Designing a nanobody against an archaeal SPOR domain-containing protein

The starting design was a nanobody (VHH) of 118 residues, modelled against strands and neighbouring loops of a SPOR domain-containing protein from Candidatus Woesearchaeota. All structures, and all judgements of whether a change helped, harmed or preserved binding, were computed rather than measured.

Target sequence, possibly one domain of the protein: MTGLEKIVKGEFFIRFDEGMLKEEQARELLESAGIEIIYHYITGVYQVKVPEKDYDSAFSKLEEMKEKKYIKSIEPVYRTNAF

Starting nanobody: QVKLEESGGGLVQAGGSLRLSCAASGSILSLNLIGWFRQAPGKEREFVADIFTGTGRKYYADSVKGRFTIYRDNYKNTVYLQMNSLKPEDTAVYYCNAFSVDTVEDYWGQGTQVTVSS

Numbering is sequential along each chain, with no antibody scheme, and residues belong to the nanobody unless marked as the target's.

In CDR2, Asp50 and Arg57 formed salt bridges with target Arg15 and Glu75, respectively. Phe52 lay against target Phe13 and Glu75, and Tyr59 against target Arg15, Lys72 and Ser73. CDR3 covered target Phe13, Tyr39 and Tyr41, while CDR1 followed the end of the target chain. The framework also took part, with Phe37 and Trp108 meeting target Ile42 and several other residues surrounding target Phe83. Each variant was built on and compared with the baseline, the best design up to that point.

1. Replacing Phe52 with Tyr and Tyr59 with Asn was predicted to weaken binding. Tyr52 kept the old ring's contacts and added a hydrogen bond to target Arg15. The shorter Asn59 still touched that arginine but lost the packing and hydrogen bonds to target Lys72 and Ser73, and Asp106 lost its bond to target Tyr39. These losses may have outweighed the gain, and neither replacement was kept.

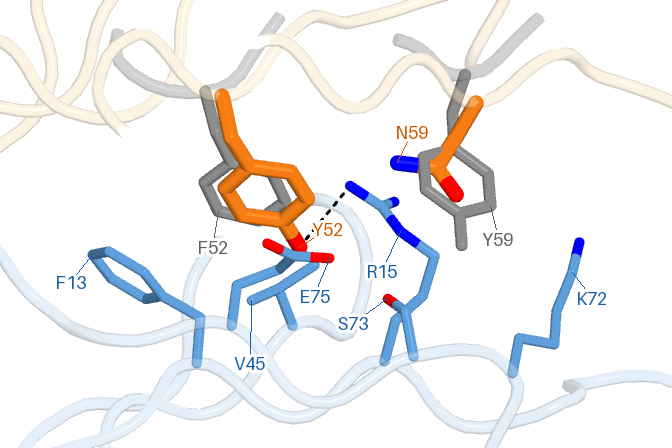
Phe52 to Tyr and Tyr59 to Asn, with old side chains gray, new ones orange and target residues, including Phe13, Arg15, Lys72 and Ser73, blue. Throughout, dashed lines are the polar contacts of just the one model drawn; the discussion ignores those that don't recur across predictions.

2. Ile28 to Leu with Phe52 to Trp left predicted binding about the same, so the baseline stood. In CDR1, position 28 lost a marginal contact. Trp52 still met target Phe13 and Glu75 and also reached target Val45, while the nanobody shifted and traded contacts elsewhere. The site appeared to tolerate a larger aromatic ring.

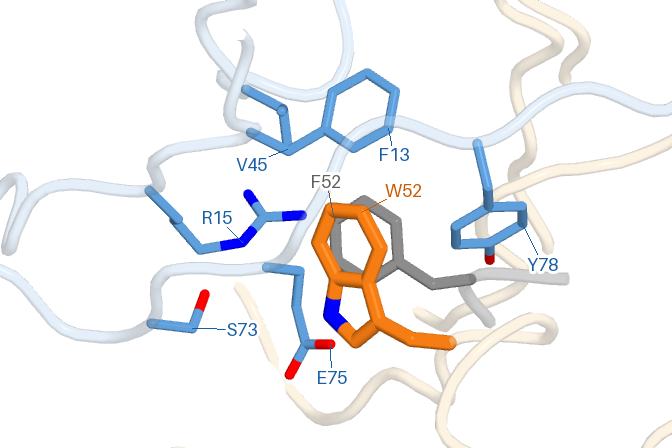
Phe52 to Trp beside target Phe13, Val45 and Glu75.

3. Val101 to Asp had a strongly negative predicted effect and was discarded. This CDR3 valine had rested on target Phe13, Val77 and Arg79, whereas the variant could not be placed reliably. Burying a carboxylate against nonpolar groups strips away its water, a cost that the nearby arginine probably could not repay.

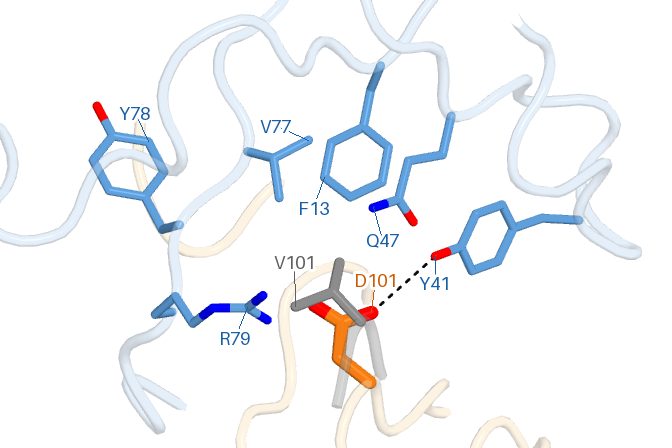
Val101 to Asp with target Phe13, Val77 and Arg79.

4. With Asp106 to Ile, the modelled interface deteriorated sharply, and the baseline was retained. In CDR3, the aspartate had hydrogen-bonded to target Tyr39 and touched target Tyr41. An isoleucine side chain cannot make that bond, which may have mattered, but no dependable binding orientation emerged to show its contacts.

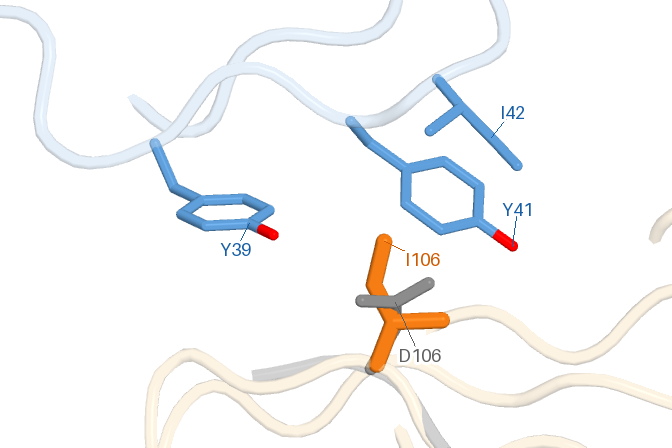
Asp106 to Ile near target Tyr39, Tyr41 and Ile42.

5. Ile34 to Phe with Asp102 to Tyr was predicted to weaken binding greatly, and both were dropped. Ile34 in CDR1 had contacted target Phe83, and Asp102 in CDR3 had formed a salt bridge with target Arg79. The variant's placement was uncertain, leaving both crowding by the new rings and loss of the charge pair as possible causes.

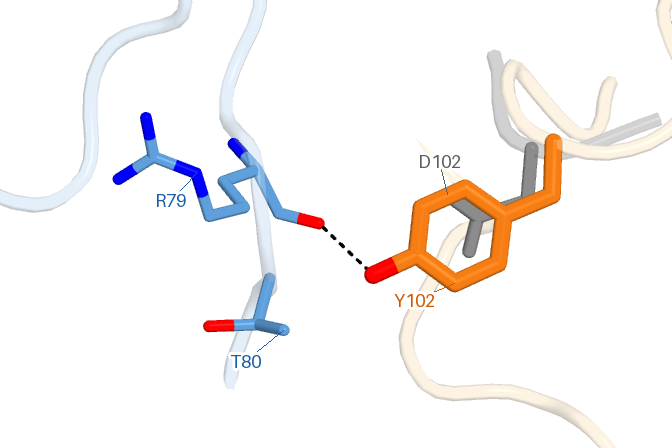
Asp102 to Tyr beside target Arg79 and Thr80.

6. Phe99 to Val with Glu105 to Ser, both in CDR3, improved the modelled interface and became the baseline. Val99 kept contact with target Phe13 and Tyr41 but no longer reached target Tyr39. Ser105 grazed target Tyr41, where the glutamate had made no lasting contact. The nanobody shifted, bringing Thr55 against target Pro76 and Ile28 against target Phe83. Smaller side chains may have let it settle more comfortably, though neither replacement could be credited alone.

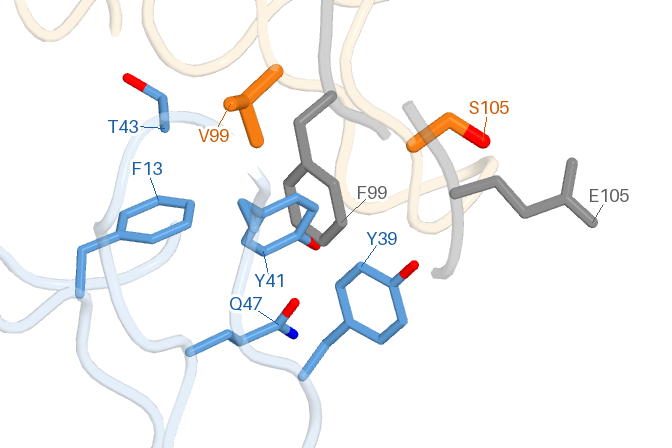
Phe99 to Val and Glu105 to Ser with target Phe13, Tyr39 and Tyr41.

7. Arg57 to Leu was predicted to strengthen binding and was carried forward. Leucine still lay against target Glu75 but gave up the salt bridge, and Tyr59 and Asp106 also lost interactions. The contacts therefore did not explain the gain. Exposed salt bridges often contribute little, however, and a less flexible nonpolar side chain may have suited the site better.

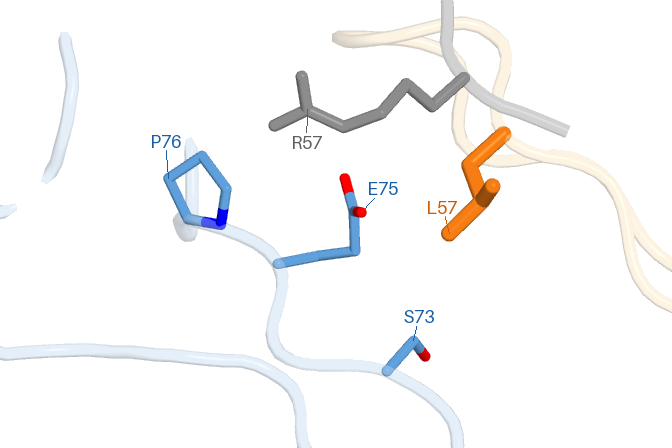
Arg57 to Leu near target Ser73, Glu75 and Pro76.

8. The predicted effect of Leu31 to Trp was neutral, and the baseline kept leucine. This CDR1 residue had no consistent partner in the baseline, and tryptophan only brushed target Tyr78. The Gly54 backbone gained a hydrogen bond to the same tyrosine, apparently to little effect.

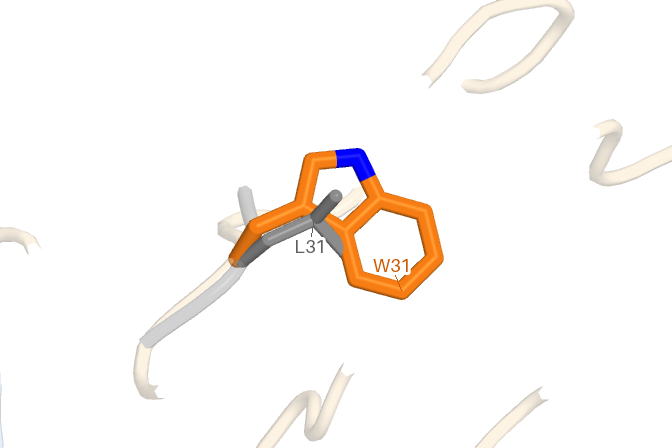
Leu31 to Trp, with no target residue close enough to be drawn.

9. Asp50 to Arg, Leu57 to Met and Tyr59 to Phe together made the modelled interface deteriorate severely and were rejected. No reliable complex emerged. Previously, Asp50 had paired with target Arg15, Leu57 had met target Glu75, and Tyr59 had lain against target Arg15 and Lys72. The charge reversal was the likeliest cause, since the other replacements were conservative, but it was not isolated.

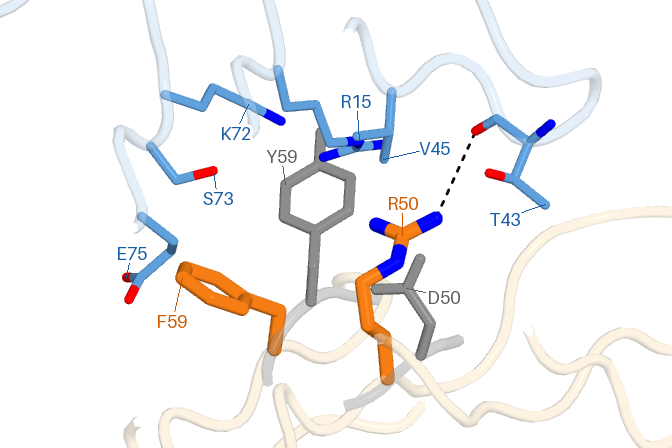
Asp50 to Arg and Tyr59 to Phe with target Arg15, Lys72 and Ser73.

10. Asp50 to Arg with Ser105 to Thr was predicted to weaken binding greatly and was not kept. Ser105 had only skimmed target Tyr41, and this variant also lacked a trustworthy orientation. The replacement shared with the previous variant suggested that turning a salt bridge into repulsion from target Arg15 was costly.

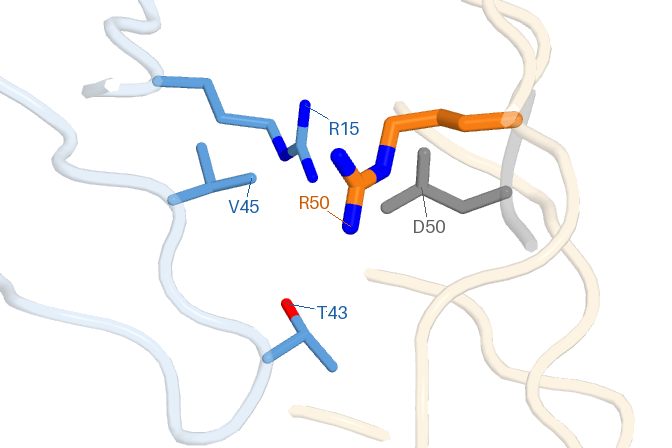
Asp50 to Arg beside target Arg15, Thr43 and Val45.

11. For Asn32 to Gln, Tyr59 to Lys and Val104 to Ile, the predicted effect was strongly negative, so the baseline stayed. Gln32 in CDR1 preserved the hydrogen bond to the target Tyr78 backbone and added packing on that residue. Ile104 in CDR3 reached target Ile38 as well as target Tyr39. Lys59, however, lost the tyrosine's contact with target Lys72 and put a positive charge close to target Arg15, a repulsion that plausibly outweighed the added packing.

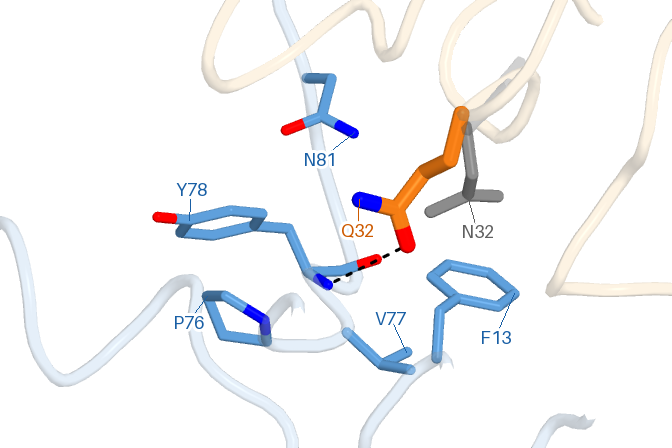
Asn32 to Gln with target Phe13, Val77 and Tyr78.

12. Phe52 to Ala was predicted to weaken binding by a wide margin and was discarded. Alanine lost the ring's contact with target Phe13 and scarcely reached target Glu75. Leu33 picked up a contact with target Phe13, but evidently could not stand in for a large side chain at position 52.

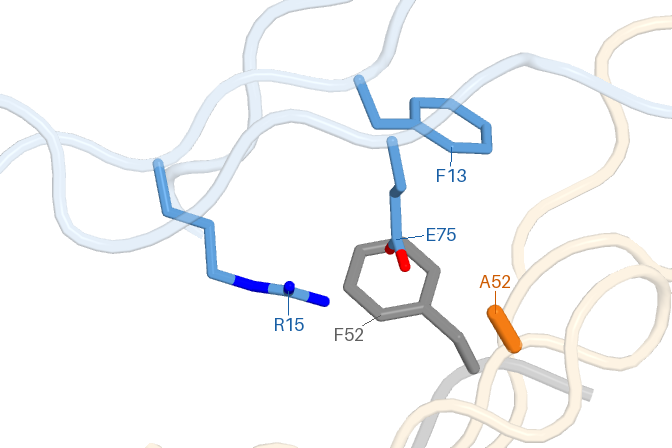
Phe52 to Ala near target Phe13, Arg15 and Glu75.

13. The modelled interface deteriorated sharply with Asp50 to Asn, and aspartate was retained. Asparagine has nearly the same size and can still form hydrogen bonds, yet the nanobody could no longer be positioned with confidence. This single replacement gave the clearest indication that the negative charge opposite target Arg15 mattered.

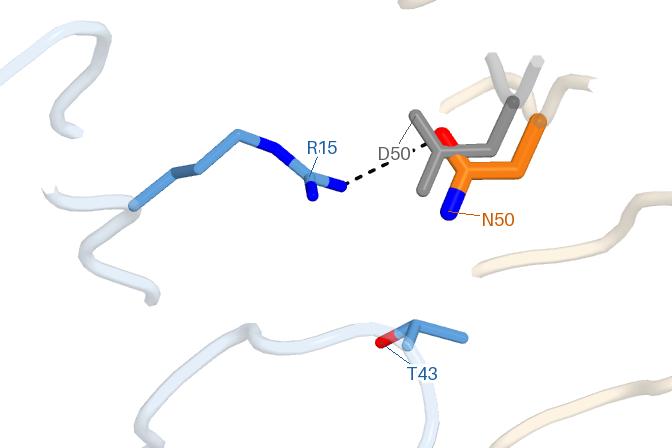
Asp50 to Asn beside target Arg15 and Thr43.

14. Asp50 to Gln with Ser100 to Val had a large negative predicted effect, and neither was adopted. Ser100 in CDR3 had made only a glancing contact with target Tyr41, and the new complex was too uncertain to interpret. Losing the salt bridge to target Arg15 could account for the result, although the valine may have contributed.

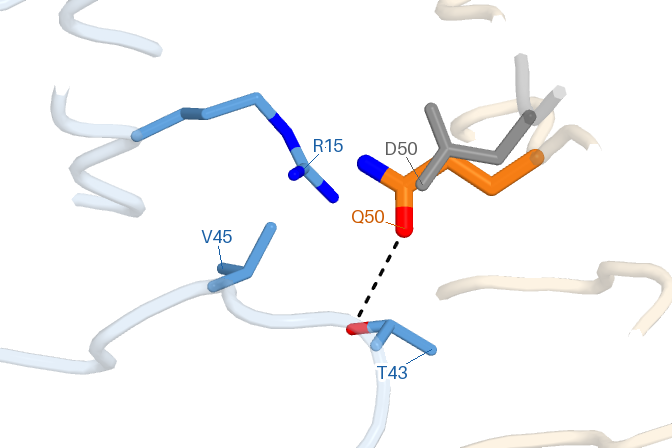
Asp50 to Gln with target Arg15, Thr43 and Val45.

15. Asn32 to Val, Thr55 to Gly and Ser100 to Leu were together predicted to weaken binding severely and were dropped. Asn32 had touched target Phe13 and hydrogen-bonded to the target Tyr78 backbone, while Thr55 had bonded to target Glu75. The variant removed both polar side chains and added bulk near target Tyr41. Without a dependable placement, these possible causes could not be separated.

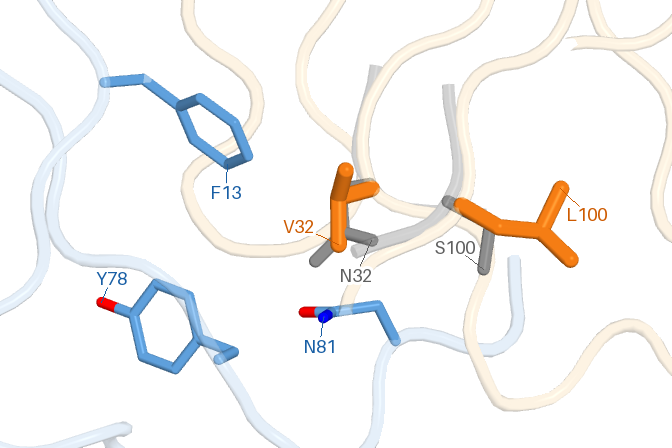
Asn32 to Val and Ser100 to Leu with target Phe13, Tyr78 and Asn81.

16. Ser30 to Thr, Leu31 to Trp and Gly54 to Phe had a positive predicted effect, and all three entered the baseline. Thr30 lost the serine's hydrogen bond to target Thr80, and Trp31 had no stable partner. In CDR2, Phe54 lay against target Tyr78 and Thr80, where glycine had hardly reached the tyrosine. Asn32 also gained packing on target Tyr78, and Asp102 a hydrogen bond to target Thr80. The new ring was a plausible contributor but was never tested alone.

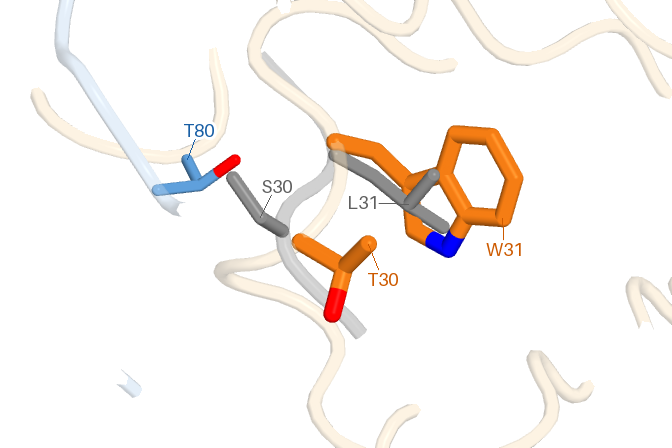
Ser30 to Thr and Leu31 to Trp with target Thr80.

17. Asp106 to Arg was predicted to weaken binding and was not kept. The aspartate by now only grazed target Ile42, whereas arginine packed against target Tyr39 and hydrogen-bonded to it. Other contacts appeared too, but Val104 lost its hold on that tyrosine and Asn32 its packing on target Tyr78. The arginine may have displaced more useful interactions than it supplied.

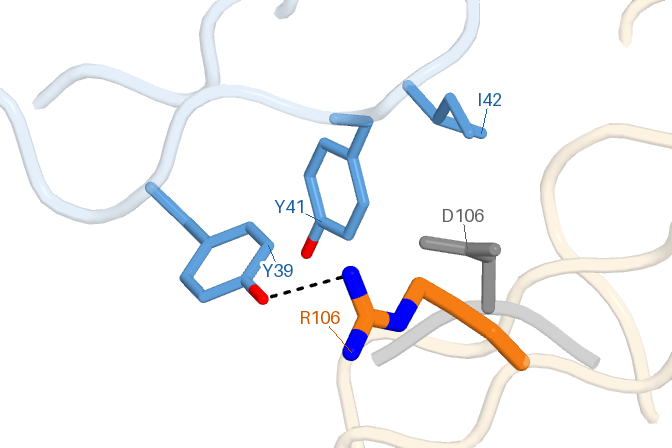
Asp106 to Arg near target Tyr39, Tyr41 and Ile42.

18. With Tyr59 to Glu, predicted binding was essentially unchanged, and the baseline kept tyrosine. Glutamate still touched target Arg15 and formed a salt bridge with target Lys72. Thr30 gained contacts, while Phe54 and Asp102 lost theirs with target Thr80. A complementary charge seemed a fair exchange for aromatic packing at this basic patch.

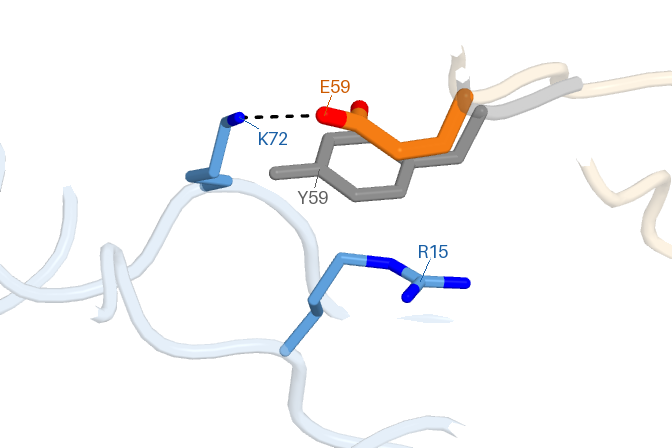
Tyr59 to Glu beside target Arg15 and Lys72.

19. Leu57 to Arg made the modelled interface deteriorate, so leucine stayed. The salt bridge to target Glu75 returned and Asp106 gained packing, but Phe54 lost contact with target Thr80. The result agreed with variant 7: in both backgrounds, the predictions preferred leucine despite arginine's charge pairing.

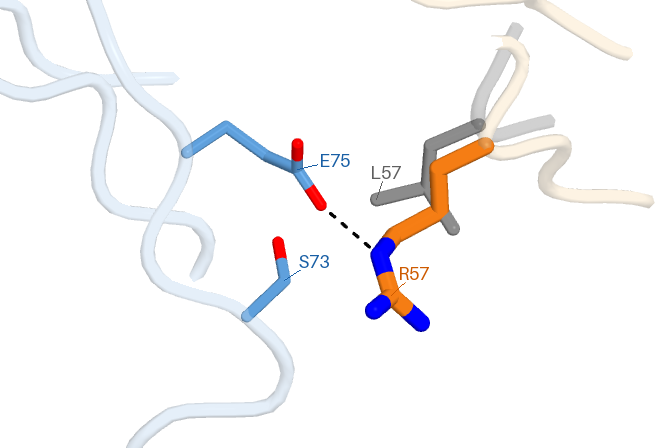
Leu57 to Arg near target Ser73 and Glu75.

The best design overall was variant 16, which had a confidently modelled interface and was predicted to bind far better than the start. It carried Ser30 to Thr, Leu31 to Trp, Gly54 to Phe, Arg57 to Leu, Phe99 to Val and Glu105 to Ser.

Final nanobody: QVKLEESGGGLVQAGGSLRLSCAASGSILTWNLIGWFRQAPGKEREFVADIFTFTGLKYYADSVKGRFTIYRDNYKNTVYLQMNSLKPEDTAVYYCNAVSVDTVSDYWGQGTQVTVSS

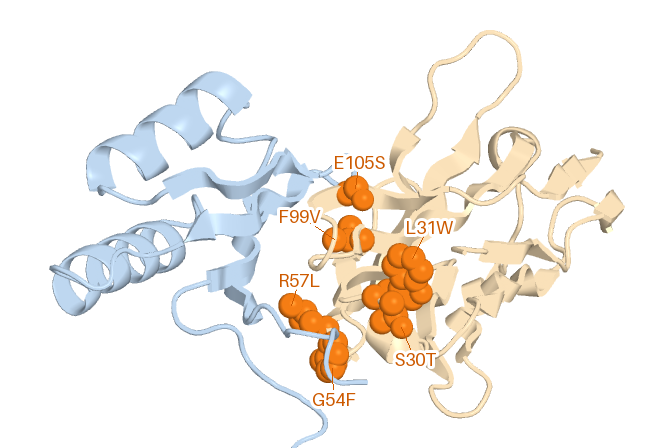
The whole final complex, with the target pale blue, the nanobody pale orange and side chains that differ from the start as orange spheres.

Against this target, the predictions most clearly favored aspartate at position 50 opposite target Arg15, an aromatic ring at 52 against target Phe13 and Glu75, and nonpolar valine at 101 against target Phe13 and Val77. They preferred leucine to arginine at 57 and accepted tyrosine or glutamate at 59. As parts of combined replacements, they also favored small side chains at 99 and 105, and phenylalanine at 54 against target Tyr78 and Thr80. Hydrogen bonds from Asn32, Thr55 and Asp102 and packing by Leu33, Phe37, Val104 and Trp108 completed the interface, though none of these was tested singly.

The predictions argued against neutralizing or reversing the charge at 50, removing the ring at 52, putting aspartate at 101, or exchanging Asp106 for isoleucine or arginine. More tentatively, they disfavored a positive charge at 59 beside target Arg15.